Recognition of the SCA7 domain of Ataxin-7-like protein 1

The target is the SCA7 domain of human Ataxin-7-like protein 1: RRLSEREFDPNKHCGVLDPETKKPCTRSLTCKTHSLSHRRAVPGRKKQFDLLLAEHKAKSREKEVKDK

Its site consists of a loop and neighbouring helices rich in lysine and arginine. The starting design is a 94-residue minibinder: SSMFEEILEDILDAPEDAGVIISPRELRRVLREVLRRYRGGEVTVSVGEAVATIRPIKQPLGIEYKLIISKGGRTVNLYLEEDDVRILRRVLLS

In silico complex, binder last:
């Protein structure tokens, strides 16, 4: 519901298009509804998907350390 | 806030969109049983009213896992990365 209302950012979001609505998925880079191969193919990212994903996961790890 | 909790939240978002109603507690039980029985090949388990299957998908850079959950006549497909599975196993099977 709210995924279609989010502003899409290809550097923060999954980006895989819904085949019917043609709208990009606005779940995070760690989206669990779309495969790695589909997420890797999304255009418009500032760097390769695997690098963005690694940076995203590194930020989550750093936040967890700070919260402890 | 933990990496484990983030993975569960990401997983919980997909069942709602597919109309699969599963509680966080039920999802934990499903994941625990699927991962406990996983031996590198496809595994199917039943936990309560949910039926779940996990299987590996080889990728050029490692392994992705497809997790299929069926409940109440509806089905959701999920994709887990190797570190997702590693973290889930560490917490759920410890």
């Amino acid at each position: 519901r709210r995924l279609s209302e989010r502003e899409f950012d290809p550097n923060k979001h999954c980006g895989v298009l819904d085949p019917e609505t043609k709208k990009p998925c606005t779940r995070s880079l760690t989206c669990k509804t779309h495969s790695l191969s589909h997420r890797r193919a999304v255009p418009g990212r500032k760097k390769q998907f695997d690098l963005l994903l690694a940076e995203h996961k590194a930020k989550s790890r750093e936040k967890e350390v700070k919260d402890k | 806030s933990s990496m484990f909790e983030e993975i569960l939240e990401d997983i919980l978002d997909a069942p709602e969109d597919a109309g699969v109603i599963i509680s966080p507690r039920e999802l934990r039980r499903v994941l625990r049983e699927v991962l406990r029985r996983y031996r590198g090949g496809e595994v199917t388990v039943s936990v309560g009213e949910a039926v779940a299957t996990i299987r590996p998908i080889k990728q050029p850079l490692g392994i992705e896992y497809k997790l299929i959950i069926s409940k109440g006549g509806r089905t959701v497909n999920l994709y887990l990365e190797e570190d997702d599975v590693r973290i889930l196993r560490r917490v759920l099977l410890s």

The binder's first helix and fourth strand meet the target loop around K32, while its third strand lies against target L36. All structures and effects on binding described here are computed, not measured. Each trial alters the baseline, the best design so far. Changed residues always belong to the binder, and the partners they touch belong to the target.

Trial 1 makes Y79F and D83E. Y79, on the fourth strand, pairs its backbone with K32 and rests against T33, H34 and S35; D83, in the third helix, packs against K57 and forms a salt bridge with it. The variant ranks slightly lower. F79 keeps the tyrosine's contacts, while E83 bridges K57 and R61 without the packing, perhaps a looser fit.

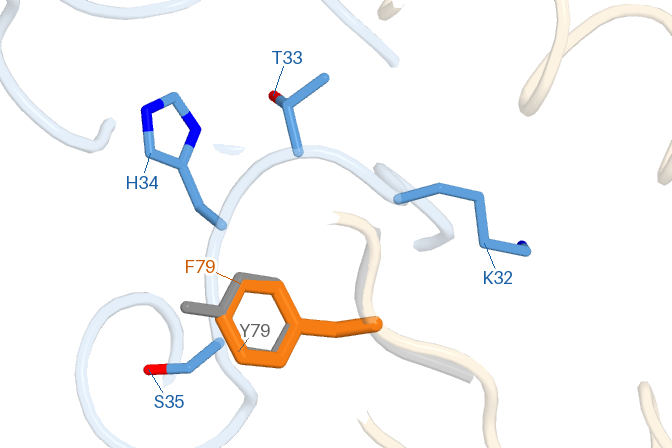
Y79F, with the old side chain gray, the new one orange, and target K32, T33, H34 and S35 blue. These views use one predicted model apiece and draw its polar contacts as dashes; only those that persist from model to model count as bonds in the text.

Trial 2 combines M3K and P60Y. M3, in the first helix, touches target R61 and E64, and loop residue P60 grazes R40. The predicted loss is large. K3 pairs with target E64 and Y60 reaches R40 and D50, but the first helix loses hydrogen bonds to target S60 and T30, suggesting that it is unseated.

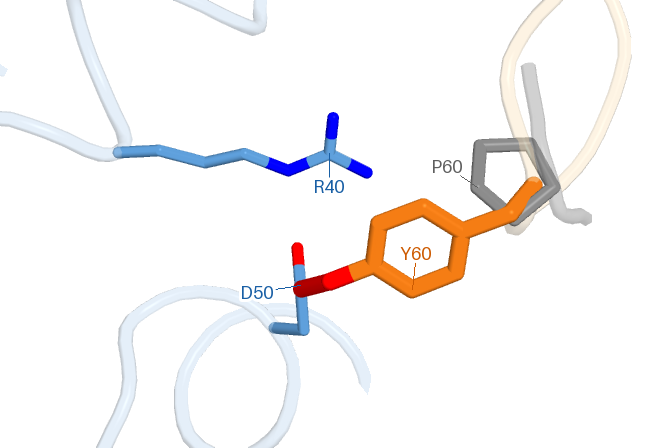
P60Y near target R40 and D50, with the old binder laid onto the new pose.

Trial 3 makes M3Y and E6D, replacing the methionine beside R61 and a glutamate hydrogen-bonded to S60. The prediction is essentially unchanged, and the baseline stays. Y3 lies against T30 and S60, possibly offsetting the shorter D6's lack of a partner.

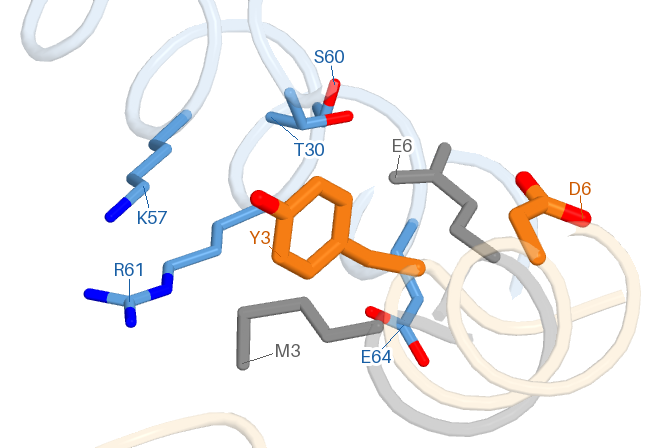
M3Y and E6D with target T30, K57, S60, R61 and E64.

Trial 4 introduces M3R at the R61 contact and Y79Q where the ring covers T33 to S35. It comes out behind in the prediction. R3 sits near the like-charged K57, and Q79 keeps the backbone bond but loses T33. Either repulsion or thinner packing could be responsible.

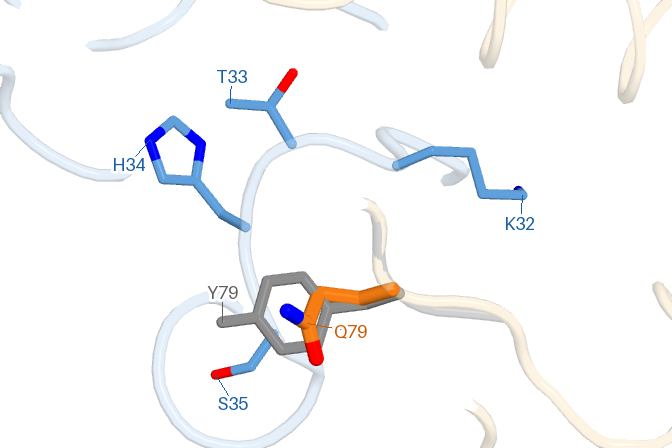
Y79Q beside target K32 to S35.

Trial 5 pairs Y79F, over the target loop, with E81P, in a binder loop where the glutamate touches L36 and bridges R39 and K57. The variant is far inferior by the score. F79 preserves its contacts, whereas P81 merely leans on K32. Losing the acid or constraining the backbone probably contributes.

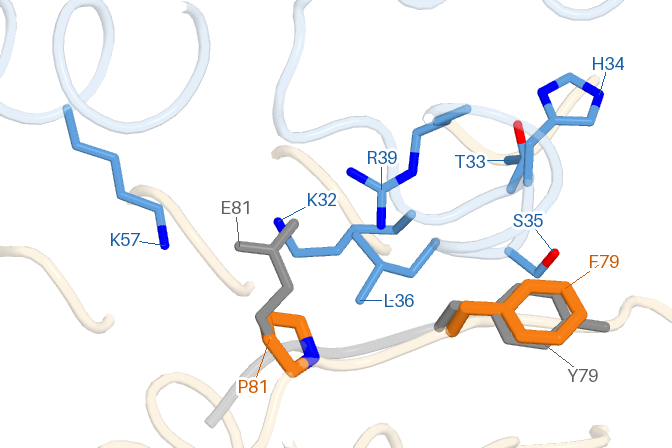
Y79F and E81P with target K32 to L36, R39 and K57.

Trial 6 makes G41R, at a loop position without steady contact, and E81D, shortening the acid between R39 and K57. This design is expected to be a stronger binder, and both changes enter the baseline. R41 finds no partner, D81 retains only the K57 bridge, and binder D13 gains one to target R1. These contacts do not clearly explain the gain.

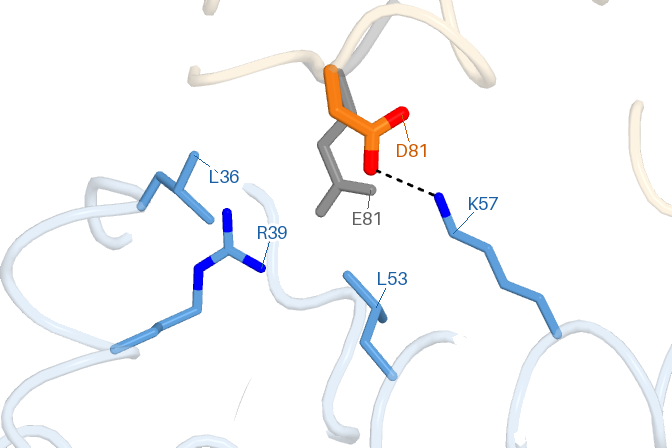
E81D among target L36, R39, L53 and K57.

Trial 7 makes I11W in the first helix and L78G on the fourth strand; I11 brushes K32 and L78 packs against it. The pair ranks lower. W11 now meets K32, but G78 hardly does, and binder D10 loses its bridge to that lysine. The reshaped pocket may hold it less well.

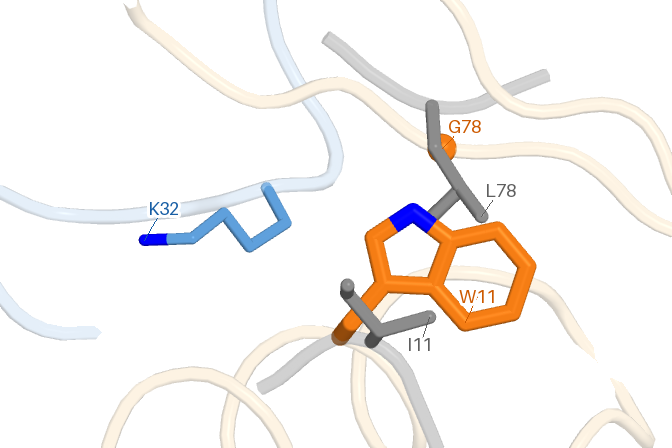
I11W and L78G around target K32.

Trial 8 places D10E and P15A in the first helix. D10 hydrogen-bonds to T30 and bridges K32, while P15 has no steady partner. The design comes out ahead in the prediction and becomes the baseline. E10 keeps those contacts and adds a hydrogen bond to S28. A15 stays clear of the target, but removing proline may steady the helix; neither effect is isolated.

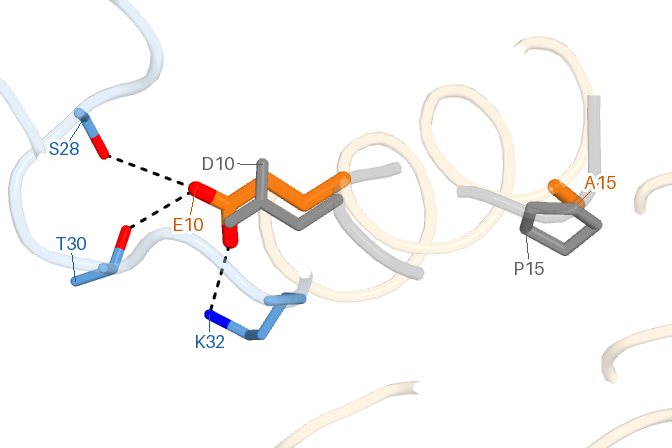
D10E and P15A with target S28, T30 and K32.

Trial 9 joins A14D with Q59M. A14, in the first helix, skims R27 and T33, and Q59, on the second strand, rests on L36. The result is about level, so neither is kept. D14 bridges R27 and hydrogen-bonds to T33, and M59 adds S37. The cost of stripping water from the acid may cancel its new bonds.

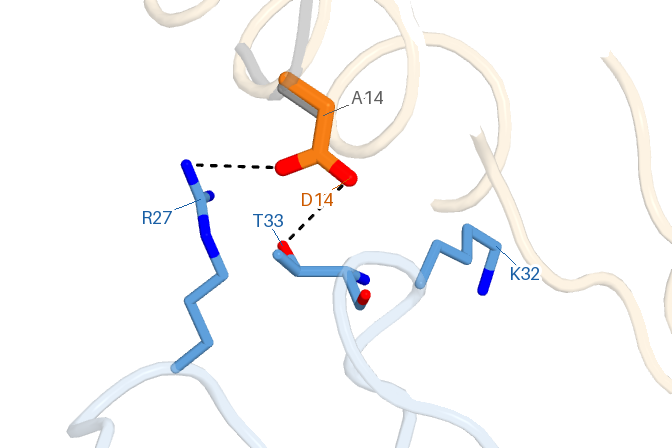
A14D beside target R27, K32 and T33.

Trial 10 makes Q59L at the L36 contact and N77H where the fourth strand lightly meets K32 and T33. The ranking scarcely moves, and the baseline stands. Both new side chains keep the old partners, which probably explains the tie.

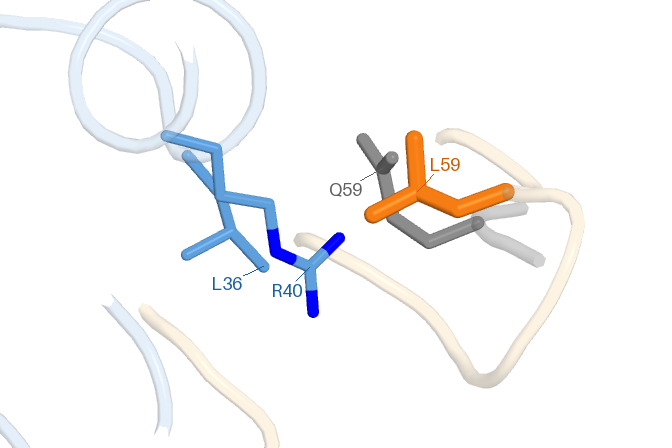
Q59L near target L36 and R40.

Trial 11 combines G62E, at a third-strand position lacking steady contact, with N77H at the edge of the target loop. No clear difference is predicted, and neither is adopted. E62 packs against L36 and bridges R40, but binder M3 loses contacts with target R61 and E64, perhaps an even trade.

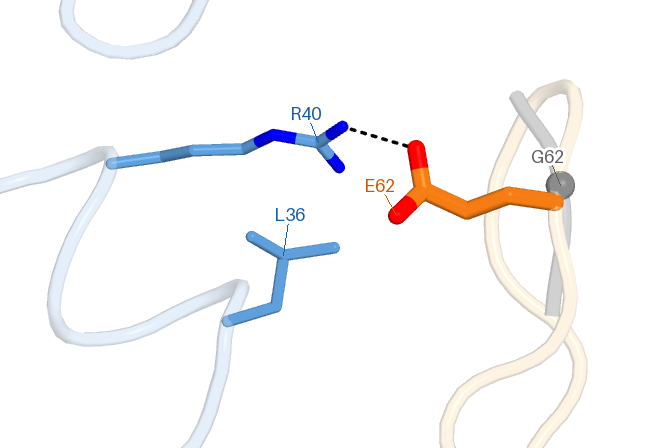
G62E with target L36 and R40.

Trial 12 makes R28E in the second helix and S46K on the first strand, where neither original residue holds the target. The variant ranks alongside the baseline, which stays. The replacements also lack partners, so their charges probably matter little to the interface.

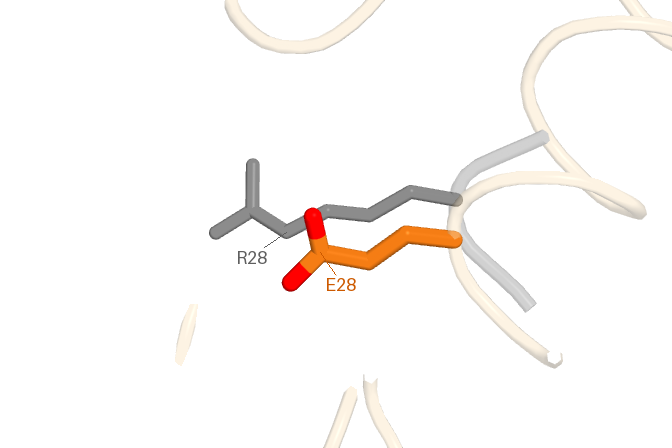
R28E, with no target residue close enough to draw.

Trial 13 brings together S1K, M3R, D13Q and Q59W. S1 grazes target E64 and D67, M3 packs against target R61 and E64, D13 brushes R27, and Q59 touches L36. The design falls far behind in the prediction. W59 adds R40, but K1 and Q13 have no steady partners, and R3 trades its packing for a place near K32. Added positive charge facing a basic surface is a plausible cause.

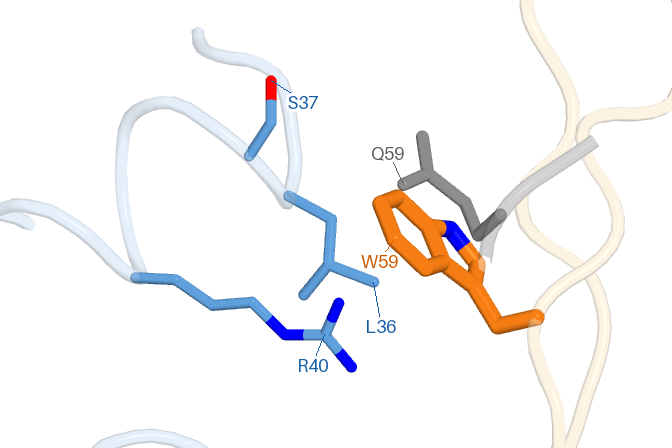
Q59W beside target L36, S37 and R40.

Trial 14 combines S46K, Q59L, G62E and N77H. Of the old residues, Q59 rests on L36, N77 skims K32 and T33, and the others lack partners. There is a slight predicted gain, and all four are carried forward. E62 meets L36 and bridges R40, while L59 and H77 make glancing contacts and K46 none. The bridge may help, although it brings no net gain in trial 11.

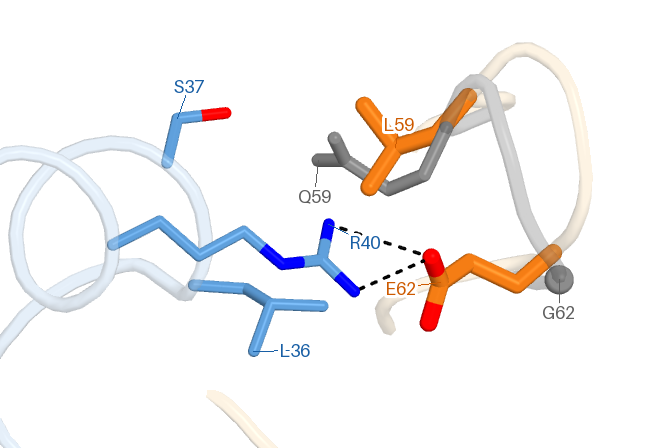
Q59L and G62E with target L36, S37 and R40.

Trial 15 makes E10D, shortening the acid that holds S28, T30 and K32, and Y79F over T33 to S35. The two designs rank about equally, and the baseline is retained. D10 gives up S28 while F79 keeps the ring's contacts, suggesting that neither that hydrogen bond nor the tyrosine hydroxyl is essential.

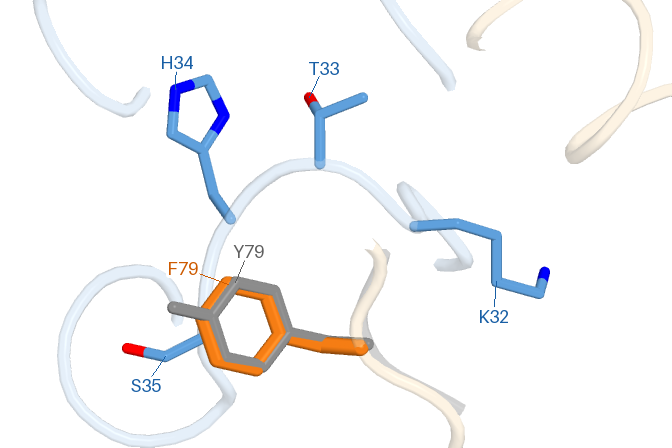
Y79F against target K32 to S35.

Trial 16 makes S2R and A14Q. S2, near the chain's start, just reaches target E64, and A14 skims R27 and T33. The variant is inferior by the score. Q14 hydrogen-bonds to K32 and T33, and binder R2 bridges D67 but approaches the like-charged K63. That repulsion, or crowding of the target loop, may outweigh the added bonds.

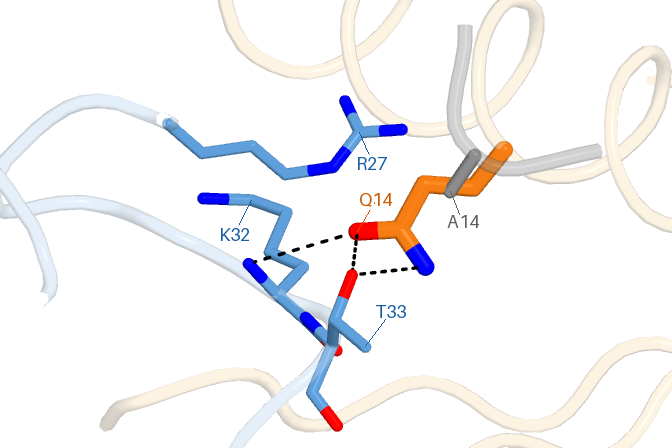
A14Q with target R27, K32 and T33.

Trial 17 makes the reversions E62G and H77N. E62 engages L36 and R40, and H77 brushes K32 and T33. The prediction is much the same, leaving the baseline in place. N77 touches as lightly as before and G62 loses both partners, but binder L61 now packs against target R40 and makes a backbone hydrogen bond to it, possibly compensating.

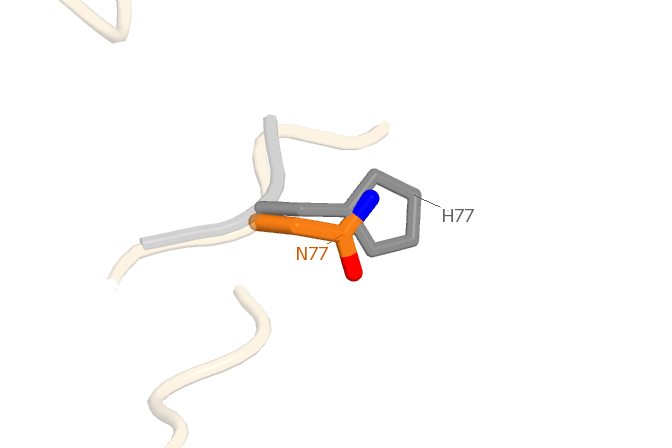
H77N, with no target residue near enough to show.

Trial 18 pairs M3Q with L80D. M3 lies against target S60, R61 and E64, and L80, on the fourth strand, against K32. The result is expected to be a weaker binder. Q3 packs only against R61, and D80 touches K32 without forming a salt bridge. Both positions may prefer nonpolar surface against their partners' carbon chains.

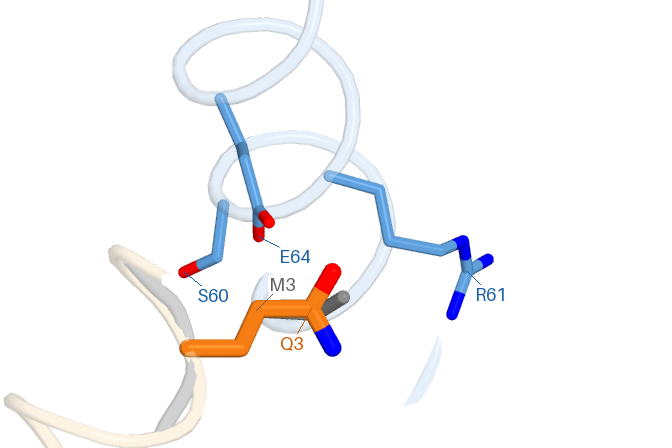
M3Q beside target S60, R61 and E64.

Trial 19 makes M3K at that same helical patch and Y79F over T33 to S35. A predicted loss follows. F79 again preserves its contacts, while K3 only grazes target K57, S60 and E64, making lost methionine packing the likelier cause.

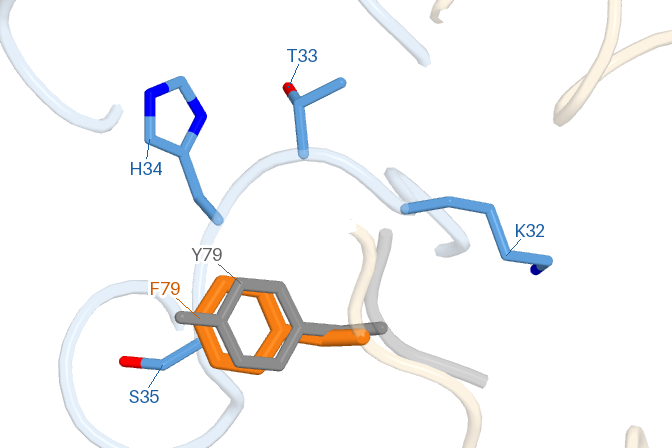
Y79F alongside target K32 to S35.

The best design is that of trial 14, which carries D10E, P15A, G41R, S46K, Q59L, G62E, N77H and E81D. It ranks far higher than the start and has a confidently predicted interface: SSMFEEILEEILDAAEDAGVIISPRELRRVLREVLRRYRGREVTVKVGEAVATIRPIKLPLEIEYKLIISKGGRTVHLYLDEDDVRILRRVLLS

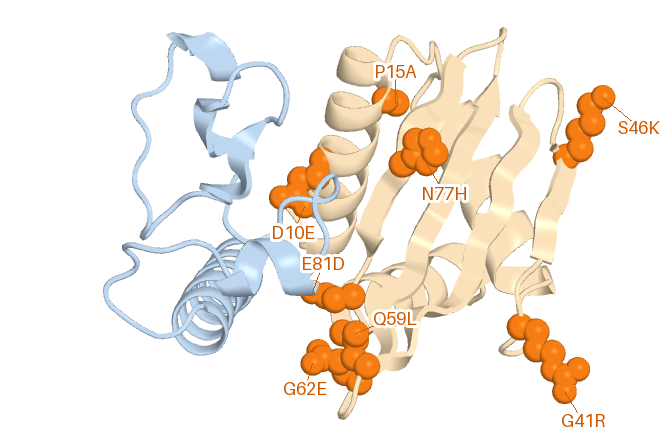
The final complex, with the target pale blue, the binder pale orange, and side chains that differ from the start as orange spheres.

The predictions favor a binder that surrounds target K32 with both charge and nonpolar packing: acids at binder positions 10 and 84, and leucines at 78 and 80. Binder position 79 pairs its backbone with that lysine and appears to suit an aromatic ring, tyrosine or phenylalanine, over target T33 to S35. Methionine at binder position 3 covers the target helix around R61, with tyrosine tolerated in one combination, and binder E6 hydrogen-bonds to target S60.

Around this core, binder acids meet target bases: 13 and 17 face R27, 81 and 83 face K57, 64 faces R39, and the apparently dispensable 62 faces R40. Because changes come in groups, individual preferences remain inferences. On that footing, the predictions disfavor lysine, arginine or glutamine at binder position 3, proline at 81, and glycine or polar replacements for the packing residues at 78 to 80. They favor preserving this core over adding hydrogen bonds at its edge.